# Swapping side chains on a nanobody against mitochondrial ATP synthase subunit gamma

The target is the mitochondrial ATP synthase subunit gamma (ATPC) of Arabidopsis thaliana.

Target sequence: ISTQVVRNRMKSVKNIQKITKAMKMVAASKLRAVQGRAENSRGLWQPFTALLGDNPSIDVKKSVVVTLSSDKGLCGGINSTVVKVSRALYKLNAGPEKEVQFVIVGEKAKAIMFRDSKNDIVLSVTELNKNPLNYAQVSVLADDILKNVEFDALRIVYNKFHSVVAFLPTVSTVLSPEIIEKESEIGGKLGELDSYEIEGGETKGEILQNLAEFQFSCVMFNAVLENACSEMGARMSAMDSSSRNAGEMLDRLTLTYNRTRQASITTELIEIISGASALEAAK

Starting nanobody, numbered sequentially along the chain: EVQLVESGGGVVQPGRSLRLSCAASGFTFSDYAMHWVRQAPGKGLEWIGNIYYSGSTFYNPSLKSLVTISRDDSTNTLYLQMNSLRAEDTAIYYCARLPKYYSWSGRLYMDVWGKGTLVTVSS

This is the structural model for those sequences.
Amino acid sequence: ISTQVVRNRMKSVKNIQKITKAMKMVAASKLRAVQGRAENSRGLWQPFTALLGDNPSIDVKKSVVVTLSSDKGLCGGINSTVVKVSRALYKLNAGPEKEVQFVIVGEKAKAIMFRDSKNDIVLSVTELNKNPLNYAQVSVLADDILKNVEFDALRIVYNKFHSVVAFLPTVSTVLSPEIIEKESEIGGKLGELDSYEIEGGETKGEILQNLAEFQFSCVMFNAVLENACSEMGARMSAMDSSSRNAGEMLDRLTLTYNRTRQASITTELIEIISGASALEAAK
Amino acid sequence: EVQLVESGGGVVQPGRSLRLSCAASGFTFSDYAMHWVRQAPGKGLEWIGNIYYSGSTFYNPSLKSLVTISRDDSTNTLYLQMNSLRAEDTAIYYCARLPKYYSWSGRLYMDVWGKGTLVTVSS
């Protein structure tokens, strides 16, 4: 009777162990498929940052926070972390003459932030990673974002992949052409660009716009790949922990099963011998 | 209830101009990009263009010189200005909303549609 309850629990735990082992292997396979691409994409936008400047703490009137999260859970704290960072950026940049808007990628951050930040969310995209991503697809997403927002600074919040046991919450900042030009006049960085001959009849403003758009698409491509790697790594770790916990529980249940079986035999013998006296002693 | 209602259709002579309106209700109009689409008799849907909340417009290349899309967020109204109308511009004209919350793989470019307004271009 009680041994049957223990046995049924053992069956359930064994099934959980099997499922979590399978989920770990799927996450490992997906991580291997994307990891090299994420690492190779890290250099795509570095030359543009050197040219355009890097001032992530710049005080601007219009900030847009792009929050990258997963569509599926069971990936540790990667989703709660990007929401926490995104909310901190909101607090730092919101004010009487300052506006902060959110763009949310992924179901998990959407679900959290819709409860208390919905009025500030201008765009939300889910199921981005349902199929393998390439630069062209991410560049379409980047274009969708640019069409839906006006910004002085875009801040992309994601988890940079470090290892299967570690991810690094990261904020990458892309400035608008207007802010880049203003900062260039103060700091002189883009004065070097003015010394180059501009071919093809484009204005300095058009060139800066094209560079900023390309910078954003490159940063988005890297960030999406990095976040996918961090998701898969965190899921591997979570599934490994769950599978080990299930194994430990199965071991304890096996001991309980053996003890319960032995106790059941002993109790039957005591009840047969002790009869009415055991019934009266039991209140 | 989210609702789009077109108006301004009717019979018009070739070469003339016509301005269509689309009244929006039940949602924050200023937050959404909007489309104009038409359907000529016996034909499929043809995208005319769209306008984002910023005022940025994008047009079907074949219609770009003939149409202008605008919006007035204070009256929740979307407009389509059509110039130099031709017989082939005879169609039912619809406004539609671009969703700002969407699934990438199952994306609908137009989640809310008006009932349409008929424009007939004839002598």

All structures and binding outcomes here are computational predictions, and none has been measured.

## Y102M

Swapping Y102 for methionine in the nanobody's CDR3 loop is predicted to weaken binding greatly. The tyrosine rests against target V125, hydrogen-bonds to D144, and pairs its backbone with S124 and T126. With methionine, the nanobody cannot be placed reliably on the target. Methionine could in principle make the same backbone bonds, so the ring and its hydroxyl probably help hold the loop in place. The starting design remains the baseline.

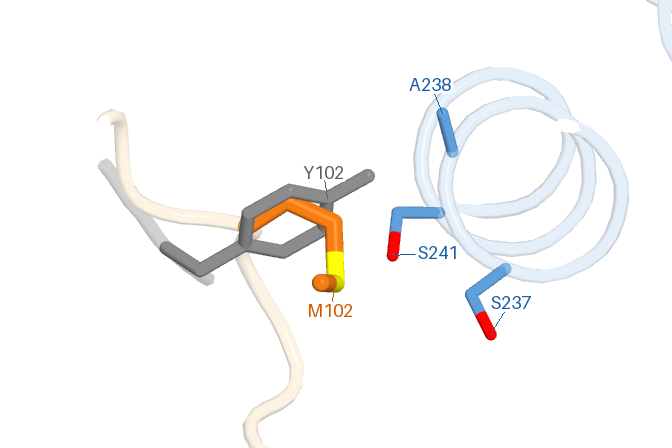
Y102M with the old binder laid onto the new pose, showing the old side chain in gray, the new one in orange, and target S237, A238 and S241 in blue. In every panel, a dashed line is a polar contact in that particular model; a bond that most other predictions lack is treated as absent in the text.

## L98F

The L98F mutant is expected to be a much stronger binder, and it becomes the baseline. Leucine at this CDR3 position makes no lasting contact, whereas phenylalanine reaches target L123, D144 and N148. The larger, flat side chain seems to fill space that leucine leaves open.

Other contacts shift too. Binder H35 and W47 settle against target K147, and H35 hydrogen-bonds to N148. Meanwhile, binder Y53 lets go of target N148, and binder S54 stops packing against target E150.

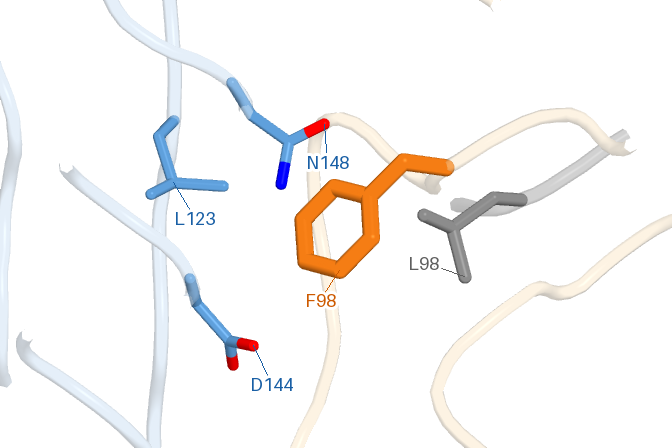
L98F beside target L123, D144 and N148.

## F98T and Y101H

Together, these CDR3 swaps are computed to be highly unfavorable, and neither is kept. The small threonine loses the ring's contacts with target L123, D144 and N148, and binder H35 and W47 lose their hold as well. Binder H101 still lies against target F114 and S124, adding contact with I121 and a hydrogen bond to S124. That makes the loss of F98 the likelier cause, though this mutant does not separate the two.

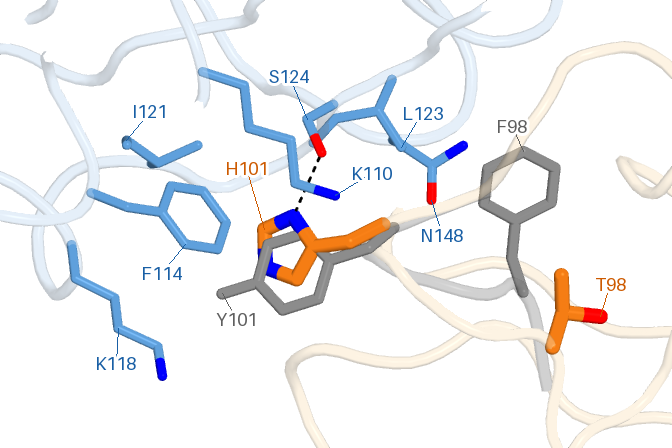
Y101H and F98T with target residues including F114, I121, L123, S124 and N148.

## S56R and Y109T

Predicted binding hardly changes with this pair, so the baseline stays. In CDR2, S56 already hydrogen-bonds to target E150, and arginine replaces that bond with salt bridges to E150, D152 and E178. Binder position 109, in CDR3, has no stable contact either way. The new charge pairs may only just repay the cost of shedding water and restraining a long side chain.

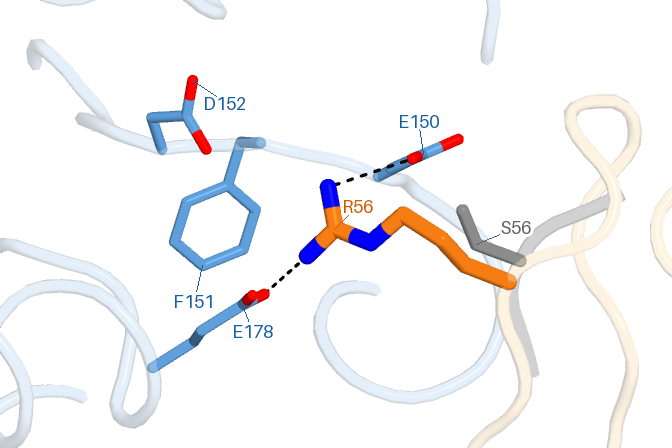
S56R near target E150, F151, D152 and E178.

## Y53K, L108E and Y109T

This mutant is far inferior by the score and is dropped. In CDR2, Y53 gives up a hydrogen bond to target Q101, and the lysine only grazes Q101, V122 and N148. Binder positions 108 and 109 have no regular partner before or after. Binder H35 and W47 again lose their contacts at target K147 and N148, which may explain the decline, but no single swap can be blamed.

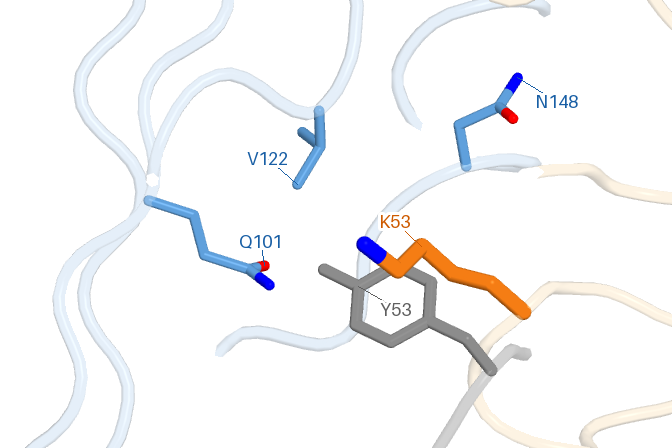
Y53K with target Q101, V122 and N148.

## A33T, Y53K, M110F and V112Y

These four swaps are predicted to strengthen binding slightly, and all enter the baseline. In CDR1, A33 only brushes target N148, while threonine sits against it and hydrogen-bonds to its backbone. Binder K53 forfeits the tyrosine's bond to target Q101, and CDR3 positions 110 and 112 remain without stable contacts.

Binder H35 also loses its packing against target K147, as does binder K100 against target V122. Threonine's short polar side chain is a plausible source of the net gain, although it is not tested alone.

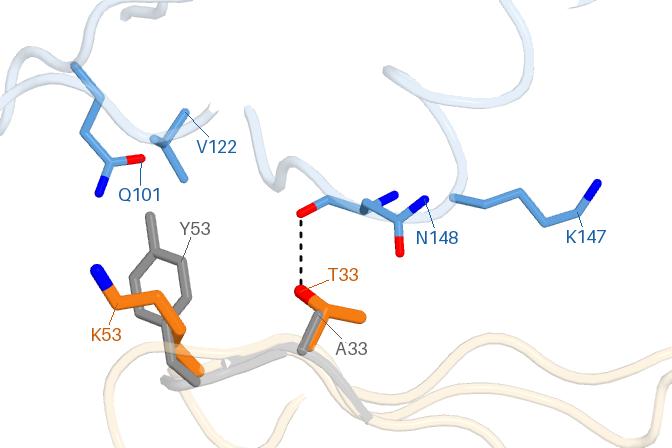
Y53K and A33T near target Q101, V122, K147 and N148.

## K53H, L108E and Y109S

This combination is computed to be about neutral and is not carried forward. Binder H53 skims target K62, E99 and Q101, much as lysine skims Q101, and the two CDR3 positions still find no lasting partner. Binder H35 regains its contact with target K147, to no evident benefit.

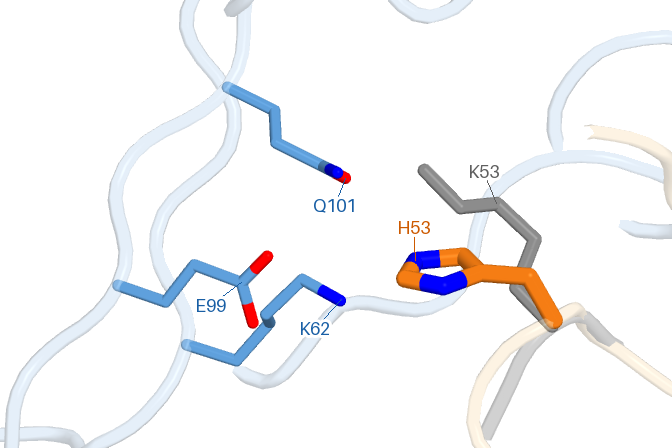
K53H beside target K62, E99 and Q101.

## H35N, K100F and Y101H

The resulting mutant is expected to be a much weaker binder, so the baseline holds. In CDR1, the shorter asparagine loses H35's hydrogen bond to target N148. In CDR3, F100 retains the backbone pairing with target S124, and H101 keeps contact with target F114 and S124 while adding K110.

Binder Y52 gains a bond to the backbone of target K147, but binder T33 and W47 come away from N148 and K147, respectively. A looser fit on this patch could be responsible, as could the loss of binder Y101.

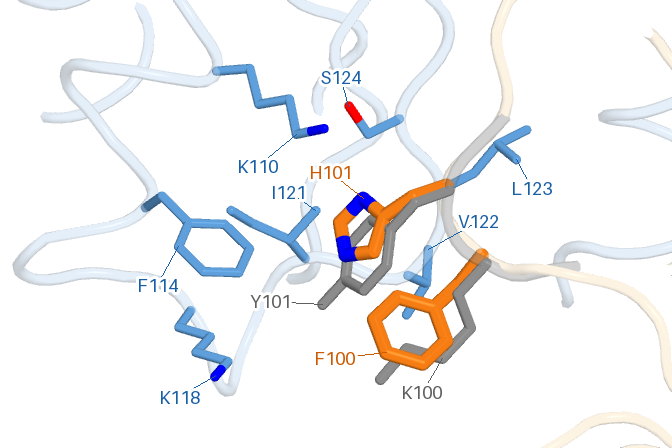
Y101H and K100F with target residues including K110, F114 and S124.

## K53Q, L108E and Y109T

By the score, this trio is slightly superior, and it becomes the baseline. Binder position 53 trades a glancing contact with target Q101 for one with V122, while positions 108 and 109 still hold nothing steadily. The contacts do not explain the gain. The same two CDR3 swaps accompanied a large predicted loss earlier, so their effect may depend on the surrounding sequence.

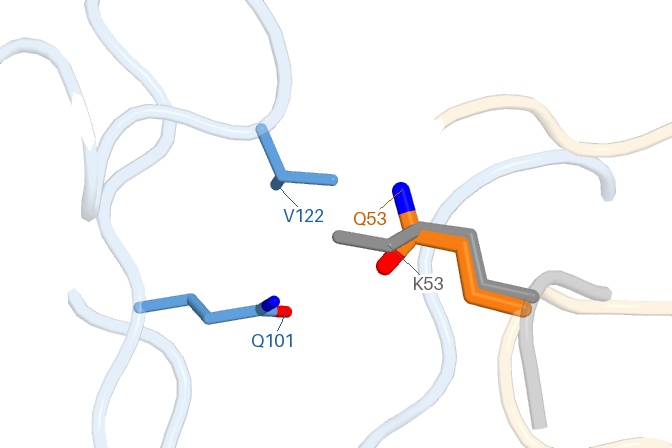
K53Q near target Q101 and V122.

## S30D, Q53K and S56R

The mutant is expected to bind about as well as the baseline, which stays. Binder R56 again replaces serine's hydrogen bond with salt bridges, here to target E150 and E178. Position 30 in CDR1 has no persistent contact as either residue, and binder K53 merely grazes target Q101. For a second time, extra charge pairing on this acidic patch brings no computed advantage.

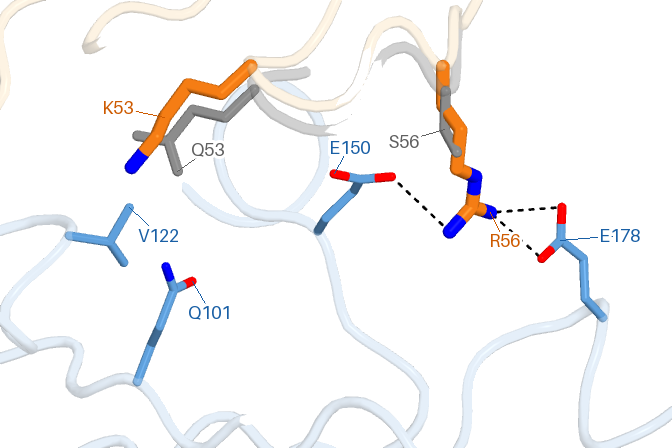
S56R and Q53K with target Q101, V122, E150 and E178.

## S30D, Q53K and E108D

These swaps leave predicted binding essentially level and are set aside. Neither adding an acid at binder position 30 nor shortening the one at 108 creates a stable contact. Binder K53 lightly touches target Q101 and V122, little more than glutamine does with V122 alone.

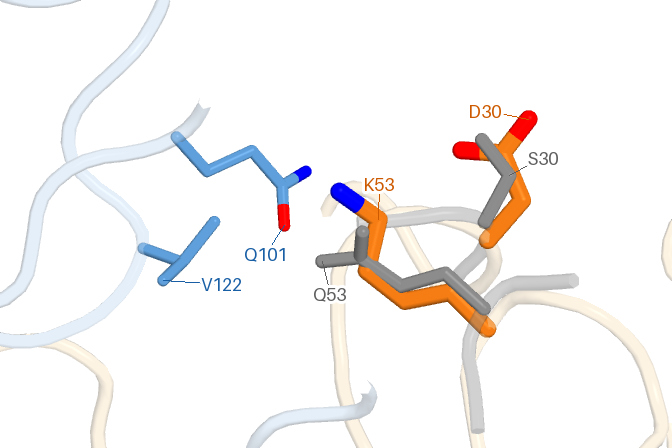
Q53K and S30D, shown with target Q101 and V122.

## S30D, Q53K and T109N

By the score this is a near tie, and the baseline is unchanged. Asparagine at binder position 109 engages the target no more than threonine does, D30 finds no partner, and K53 only brushes target Q101. These polar exchanges probably matter little because they lie outside the core of the interface.

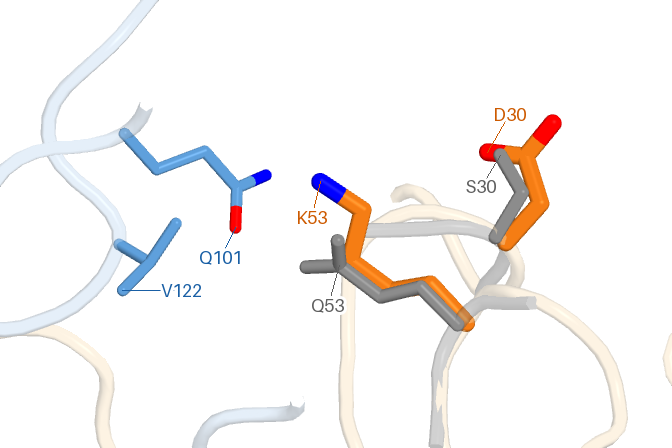
Target Q101 and V122 in a view of Q53K and S30D.

## Q53H, F58Y and T109S

This set is computed to be unfavorable and is discarded. In CDR2, F58 lies against target K147 and Q209. Tyrosine keeps K147, exchanges Q209 for L146 and hydrogen-bonds to E213. Binder H53 skims target K62 and Q101, position 109 remains unengaged, and binder K100 regains contact with target V122.

The contacts offer no clear reason for the decline. Partly burying the new hydroxyl may cost more than its bond returns, but the other swaps could contribute.

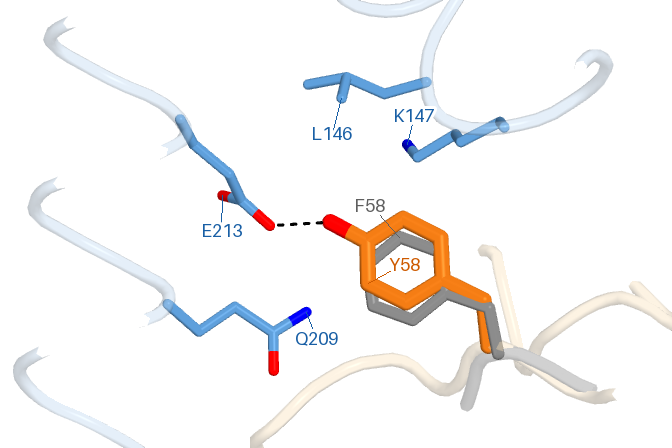
F58Y among target L146, K147, Q209 and E213.

## S30D, D31E and Q53R

No appreciable change in binding is predicted, and the swaps are not adopted. CDR1 positions 30 and 31 lack steady contacts before and after. Even with arginine's reach, binder position 53 makes only glancing contact with target Q101 and V122.

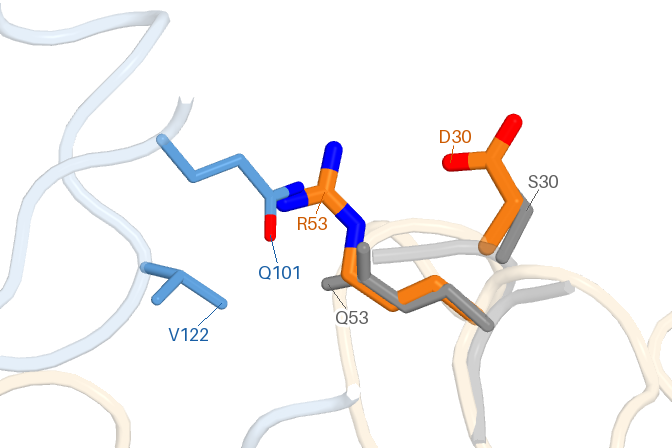
Q53R and S30D with target Q101 and V122.

## What this target wants from a binder

The best design overall comes from the K53Q, L108E and Y109T mutant. Relative to the start it carries A33T, Y53Q, L98F, L108E, Y109T, M110F and V112Y. Its interface is modelled with confidence, and it is expected to be a far stronger binder, with L98F the only large step up.

Final sequence: EVQLVESGGGVVQPGRSLRLSCAASGFTFSDYTMHWVRQAPGKGLEWIGNIYQSGSTFYNPSLKSLVTISRDDSTNTLYLQMNSLRAEDTAIYYCARFPKYYSWSGRETFDYWGKGTLVTVSS

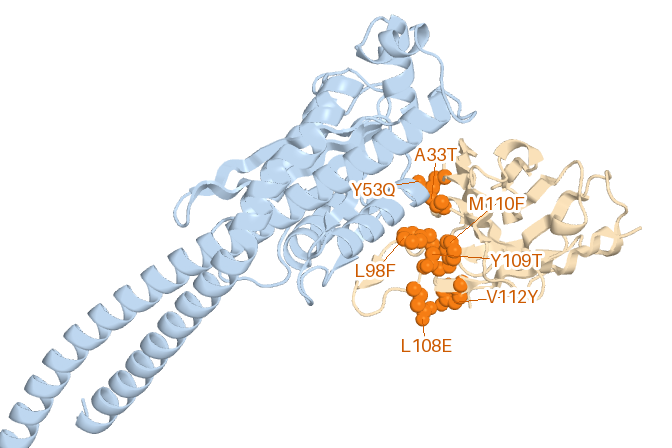
The whole final complex, with the target in pale blue, the binder in pale orange and side chains that differ from the start as orange spheres.

The predictions favor a CDR3 that pairs its backbone with the target strand at S124 and T126 and surrounds it with aromatic rings. Binder F98 covers target L123, D144 and N148, binder Y101 meets target F114, and binder Y102 combines packing with a hydrogen bond to target D144. Two untested binder residues complete this patch: W104 nestles against target L128, Q137, V140 and L141, and R107 forms a salt bridge with target D144.

They also favor a close fit around target K147 and N148, with hydrogen-bonding side chains at binder T33 and H35 and aromatic ones at W47, Y52 and F58. Every large predicted loss that retains a reliable pose gives up the H35 bond and the W47 contact.

On this evidence, avoid trading the rings at binder positions 98 and 102 for non-aromatic side chains, and be wary of H35N, K100F, Y101H and F58Y, which appear only in unfavorable combinations. Added charge at binder positions 30 and 56 shows no computed benefit. The predictions favor preserving the aromatic core and its neighboring hydrogen bonds over adding salt bridges at the edge.